# Reading a minibinder interface on a hydrogenase maturation protease

The target is a bacterial hydrogenase maturation protease, a type of enzyme that trims a hydrogenase subunit during assembly.

Target sequence: MRERAMGPIRAPRLLAIGIGNIYRSDDAAGVIAARRLRQAGIDPSLVVEHSGEGASLMEVWKGADAVILIDAVSSGRPPGEVLRLEPINTPLPTQMFQSSSHAFSIPHAIEMARALGQLPARLIVFGIEGSNFHAGTELSREVSAAMPGLVQSVIKEINRLQFASGEGE

The starting minibinder has 66 residues: MKKREVIYKSRETLEKIKAAVDGMFDQFRTKVIPDEESGGYILEVIGDKLLEELAEFPRKVLEILD

Modelled complex:
Amino acid sequence: MRERAMGPIRAPRLLAIGIGNIYRSDDAAGVIAARRLRQAGIDPSLVVEHSGEGASLMEVWKGADAVILIDAVSSGRPPGEVLRLEPINTPLPTQMFQSSSHAFSIPHAIEMARALGQLPARLIVFGIEGSNFHAGTELSREVSAAMPGLVQSVIKEINRLQFASGEGE
Amino acid sequence: MKKREVIYKSRETLEKIKAAVDGMFDQFRTKVIPDEESGGYILEVIGDKLLEELAEFPRKVLEILD
């Protein structure tokens, strides 16, 4: 039997992808969050650190059923504010990611993948508002203070996605 | 004016990439034309100032599909 009658019979393949540059101050936030997820005991095979270059990002998430992206944003909100977006049906505001050093970045990768039928079935973006994206190796005070809450929110999402499809416990 | 071309076997795939590029970037002109040499199709991207990264992403995206 080759036909898919009822949808997936295996556990969903999930990735949590921390996006950033560790040498650009608050732009490190996604990478730091990913490292904190591993330190908190999340299965390391679920966690990826990434630069945010859009074509490579599409390659990383190829075949995943659910993807969580974690990235610093610049949208005019108070620094340290955490946002949760599900851009499956609605484009991300590209202006939130204008601090990216990549001309083809997260919002572009999402729209390209949508056009090509390559989006994961579940896609969640956690943004954290940064205040400093200049060269530097330290998070700002506000982003540093918000990091534990961000990490906990991502852990809750991972747990929700791993058990949501009636897989039980 | 600068021009970049990407060759691919499927016209439909190139038309989808074209539509996405047109929606994301308004500084380019794009078109899909047949390529007799390969038997496939060409996506042309034309702009006054074509950043190298933007010139390369269609090829990189197509490599992922293959």

The site on the target spans two helical stretches, G54 to E59 and H108 to L116, and nearby loop residues including E53, K62, A103, F104 and Q118. The binder meets it mainly with two helices. All structures and binding outcomes here come from computation, not measurement.

Mutations always refer to the binder. Each variant is built on, and compared with, the best design so far, called the reference.

## The first helix and its surroundings

Y8S, T13I and P34S together are predicted to impair binding severely. The binder's T13 only grazes target L116, and its Y8 and P34 sit on strands with no lasting target contact. The variant cannot be placed reliably on the target, and these sparse contacts do not explain why.

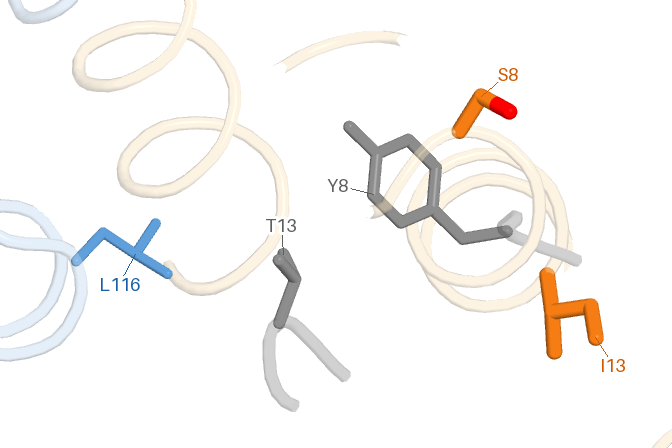
T13I and Y8S overlaid on the earlier pose near target L116, with old side chains gray, new ones orange and target residues blue. Dashes in these pictures mark polar contacts in a single prediction; the text follows the consensus of the predictions, so the two can differ.

K60R, on the second helix, leaves predicted binding about the same. Both side chains rest against target A55, and arginine adds a salt bridge to target E53. An exposed charge pair may gain little over contact with water, and the reference keeps its lysine.

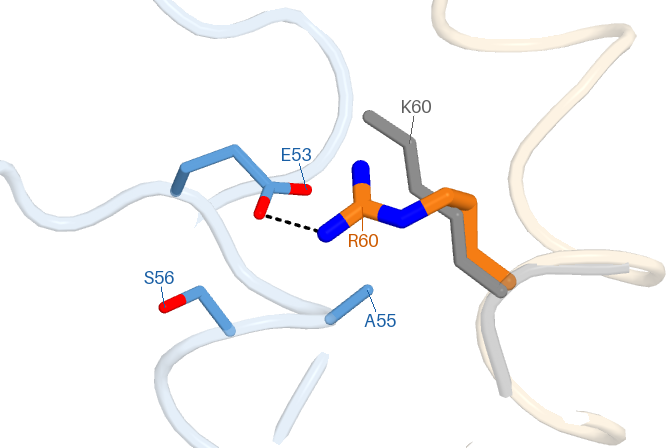
K60R beside target E53, A55 and S56.

F25R comes out far behind in the prediction. The binder's F25, in the loop after the first helix, lies against target H108, while the arginine variant has no dependable placement. A flexible, charged side chain is probably a poor substitute for that aromatic ring.

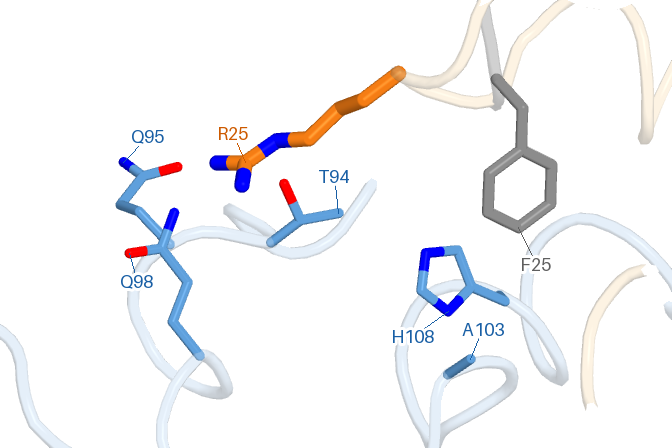
F25R overlaid on the earlier pose near target Q98, A103 and H108.

G23R is predicted to improve binding and becomes the reference. Glycine makes no sustained target contact, whereas arginine brushes target E111 and A115, although the binder's M24 loses its packing with target M112. With so little new contact, the gain may come from replacing a flexible glycine with a residue that favors the first helix.

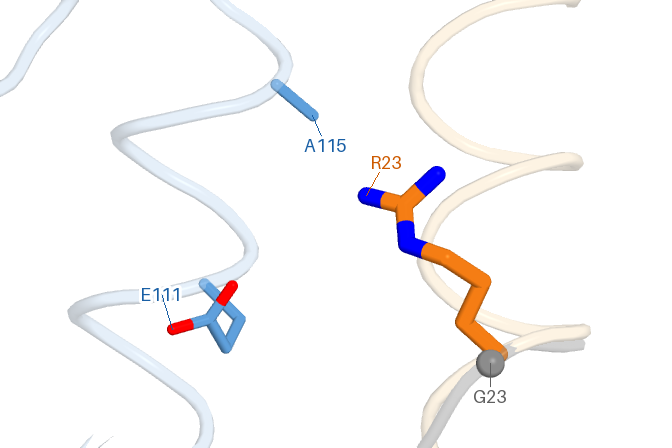
G23R near target E111 and A115.

## The surface around target M112

Combining E53D, V61L and D66Y is expected to hurt badly. In the reference, the binder's V61 nestles against target M58 and M112, its E53 skims target S101 and A103, and its D66 skims target K62. No reliable arrangement emerges for the variant. Leucine might crowd the methionines, but the three effects cannot be separated.

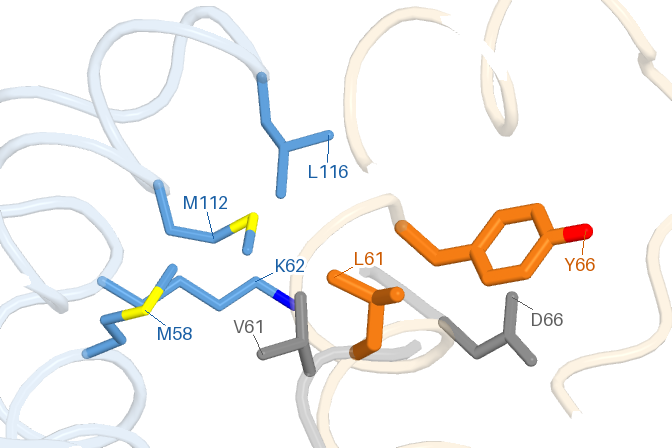
V61L and D66Y near target M58, K62, M112 and L116.

With K16E, F25I and F57L, the binder is predicted to bind much more weakly. The original residues all touch the target: K16 at L116, F25 at H108, and F57 at F104 and M112. The variant's position is uncertain, and losing two aromatic rings at once is a plausible cause.

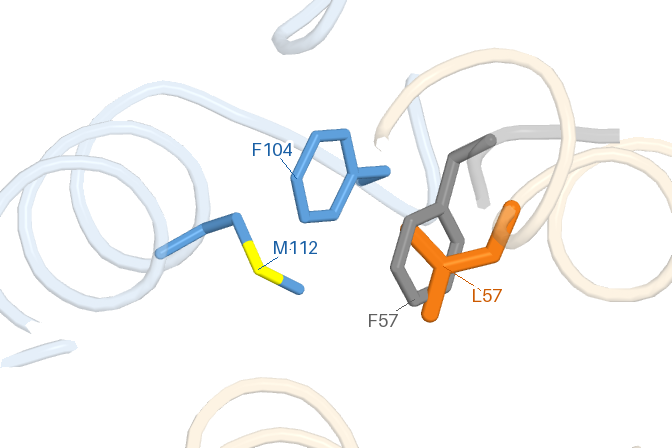
F57L overlaid on the earlier pose beside target F104 and M112.

V21I, I46V and K60R together come out ahead in the prediction, and all three join the reference. Binder position 21 lightly touches target M112 before and after, while strand position 46 stays out of contact. The binder's R60 again pairs with target E53 and keeps its contact with A55. Since K60R alone changed little earlier, adjusted packing within the binder may contribute, but no single mutation can claim the gain.

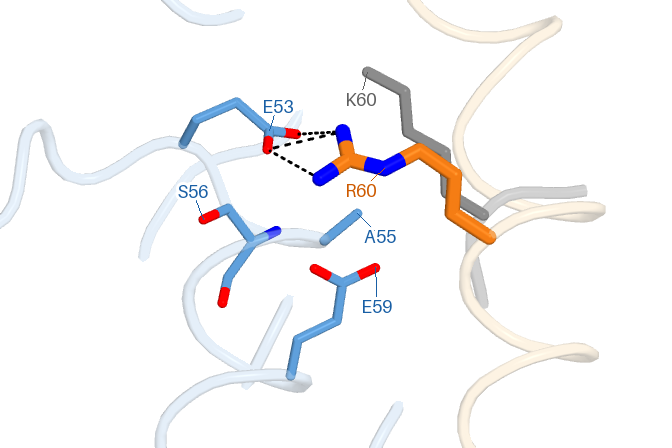
K60R among target E53, A55, S56 and E59.

## Along the second helix

The trio F25I, E53I and L65I is predicted to destabilize the complex greatly. Isoleucine at binder position 25 loses the contact with target H108. At position 53 it still meets target A103, but gives up H102 and a hydrogen bond to the A103 backbone. The binder's I65 preserves the contacts with target L116 and Q118, so suspicion falls more on the other two mutations.

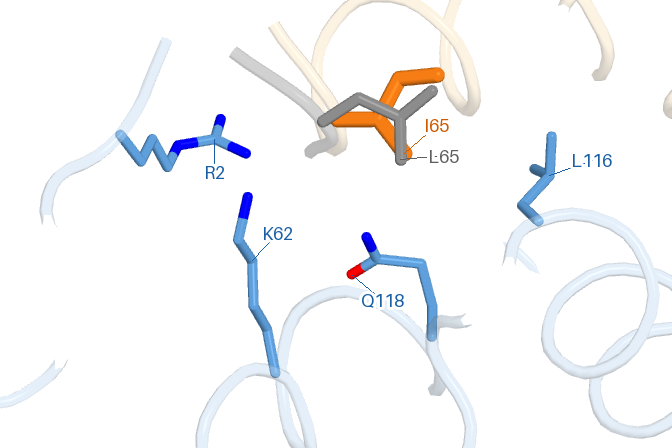
L65I near target K62, L116 and Q118.

E53R alone falls far behind in the prediction. The binder's glutamate sits against target H102 and A103 and hydrogen bonds to the A103 backbone, while arginine only grazes both residues. This loop seems to suit glutamate's reach and its ability to accept a hydrogen bond.

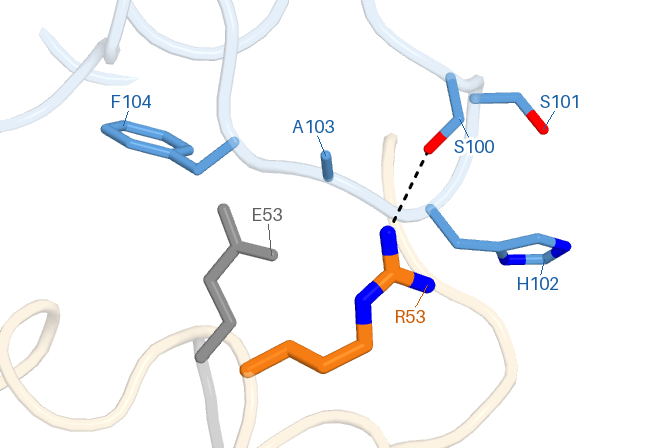
E53R beside the target loop from S100 to F104.

I64R is expected to hurt considerably. The binder's isoleucine packs against target M58 and E59, and its backbone hydrogen bonds to target K62. Arginine keeps that bond and the E59 contact but loses M58. Hydrophobic cover for the methionine appears to matter more than a positive charge near E59.

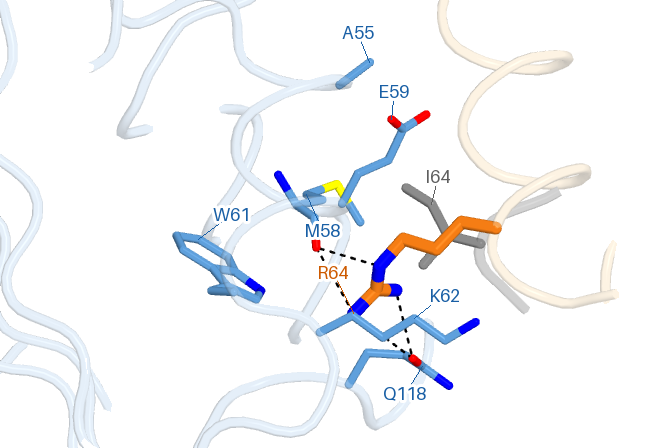
I64R near target A55, M58, E59 and K62.

P58L is predicted to bind far more tightly and is carried forward. Proline makes no steady target contact, and leucine only just reaches target M112, but the surroundings shift. The binder's F25 and E53 gain contacts with target F104 and its F57 meets target G54, while its L54 leaves target A103. Proline lacks the backbone hydrogen that a helix relies on, so replacing it probably lets the second helix settle better into the site.

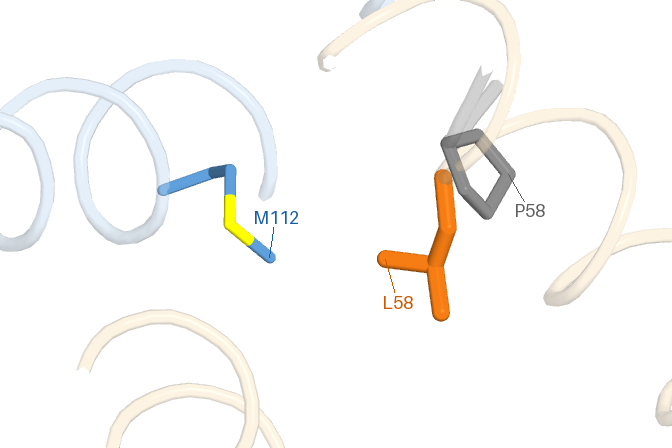
P58L near target M112.

## Around target F104 and K62

R23E, L54I and L58Q together are predicted to impair binding. Binder positions 23 and 58 lose their light contacts with target A115 and M112, respectively, while position 54 still lies against target F104. Glutamate may be unwelcome near target E111, and glutamine may suit M112 less than leucine does, though neither is tested alone.

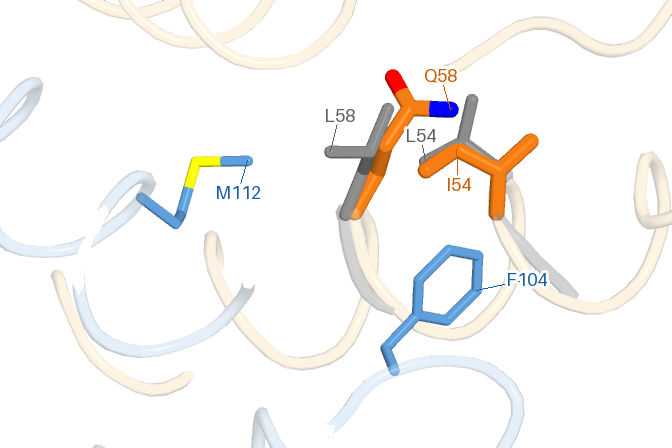
L54I and L58Q near target F104 and M112.

L54N is predicted to destabilize the complex substantially. Asparagine still touches target F104, as leucine does, but the binder's neighboring E53 loses its own contact with that ring. A small polar amide likely makes a poorer partner for phenylalanine, and it is also less favorable in a helix.

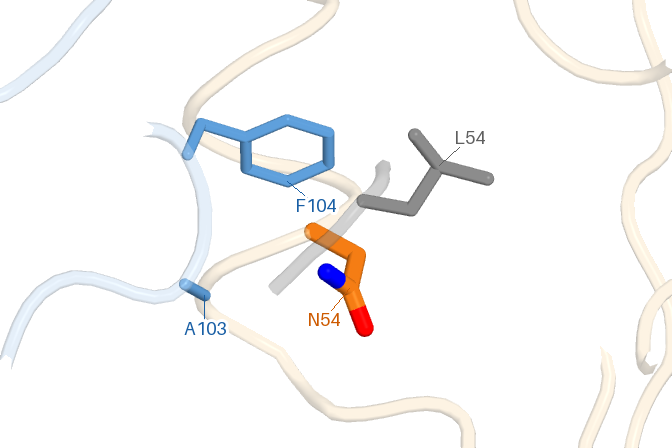
L54N beside target A103 and F104.

A variant carrying I21F, E53R and R60Q comes out far behind in the prediction. Binder position 21 loses its faint contact with target M112, and position 53 loosens against target A103 and F104. The binder's Q60 stays on target A55 but drops the salt bridge to target E53. E53R was already costly alone and could account for much of this.

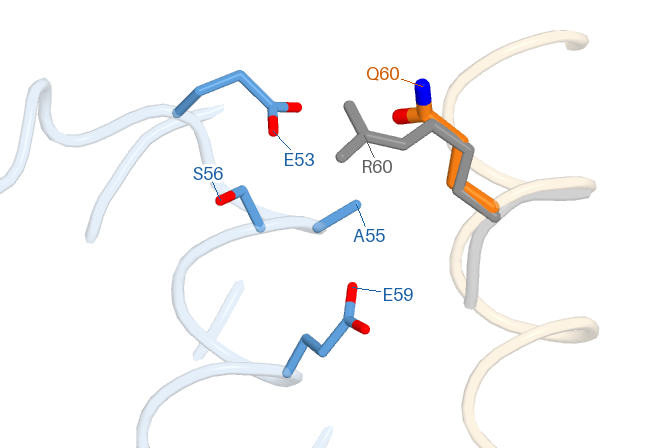
R60Q near target E53, A55, S56 and E59.

Making E53R, I64E and L65E at once is expected to weaken binding sharply. The binder's R53 retains contact with target A103 and F104. Its E64 forms a salt bridge with target K62 but loses M58, E59 and the backbone hydrogen bond, and its E65 abandons target L116 and Q118.

Elsewhere, the binder's R23 pairs with target E111, its F57 reaches target M58, and its L58 packs against target M112 as its V61 lets go. The new salt bridges apparently cannot offset the lost hydrophobic packing and the charge reversal at position 53.

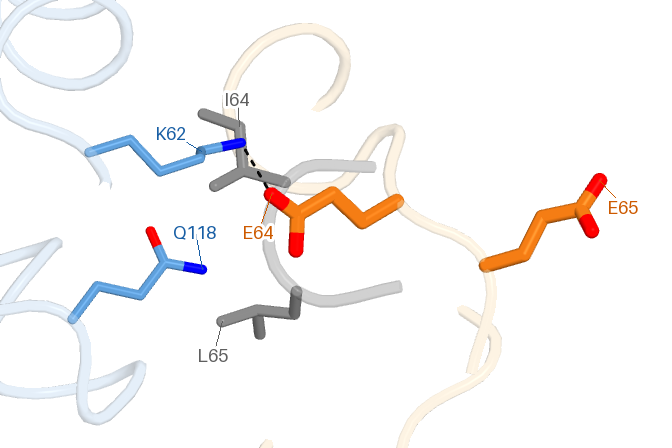
I64E and L65E near target K62 and Q118, with the old binder overlaid on the new pose.

## The edge at target A115 and L116

K16R makes no appreciable difference in the prediction and is not kept. Lysine brushes target A115 and L116, whereas arginine settles against A115 alone. Either long, positive side chain seems acceptable at this edge.

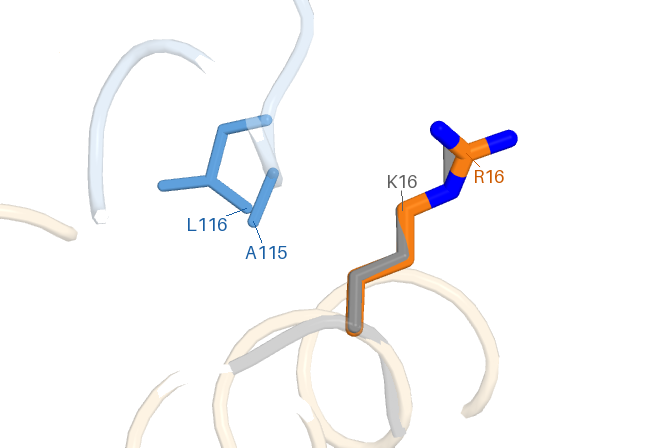
K16R beside target A115 and L116.

T13Y, I17M and R23M together also leave predicted binding essentially level, so the reference stands. Binder position 13 still grazes target L116, and position 17 keeps target M112 but loses L116, as does the binder's L65. Position 23 trades a light touch on target A115 for packing against E111. Gains and losses may cancel, and a positive charge at position 23 does not appear essential.

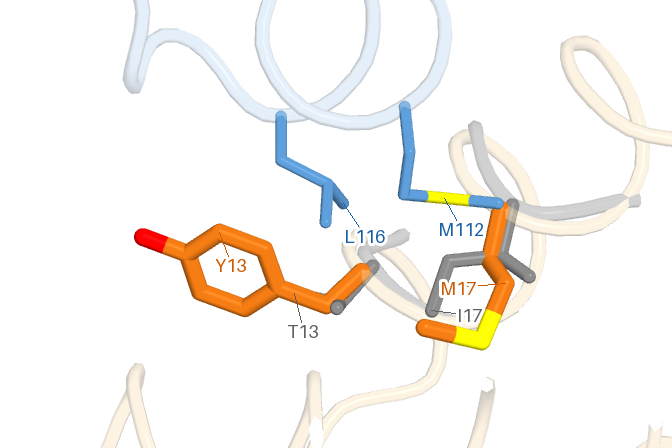
I17M and T13Y near target M112 and L116.

## What this target wants

The best design carries V21I, G23R, I46V, P58L and K60R. It is predicted to bind far more tightly than the start, and its interface is modelled with confidence.

Final sequence: MKKREVIYKSRETLEKIKAAIDRMFDQFRTKVIPDEESGGYILEVVGDKLLEELAEFLRRVLEILD

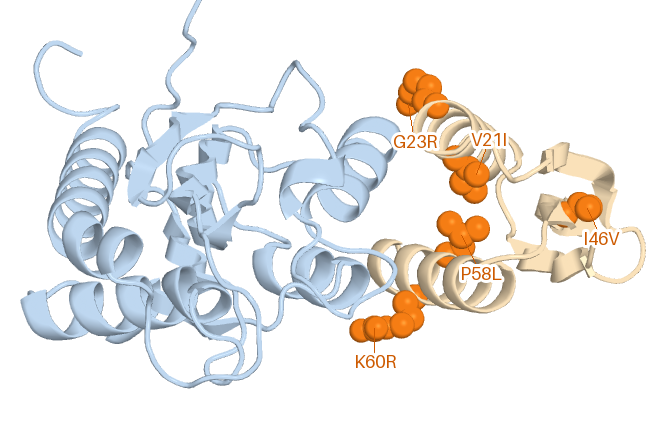
The final complex, with the target pale blue, the binder pale orange and side chains that differ from the start as orange spheres.

The predictions favor a largely hydrophobic binder face. Its I17, A20, F57 and V61 surround target M112, its M24 lies against target H108 and E111, and its L65 covers target L116 and Q118. Single mutations give the clearest support to an aromatic F25 against target H108, a nonpolar L54 against target F104, and a nonpolar I64 against target M58. At binder position 53, glutamate is preferred beside target A103 and F104, and every variant replacing it falls far behind.

The predictions also favor helix-friendly residues over glycine at binder position 23 and proline at 58, while positions 16 and 60 accept either lysine or arginine. They argue against polar or charged replacements at binder positions 25, 54 and 64, against a positive charge at 53, and against trading hydrophobic packing for salt bridges.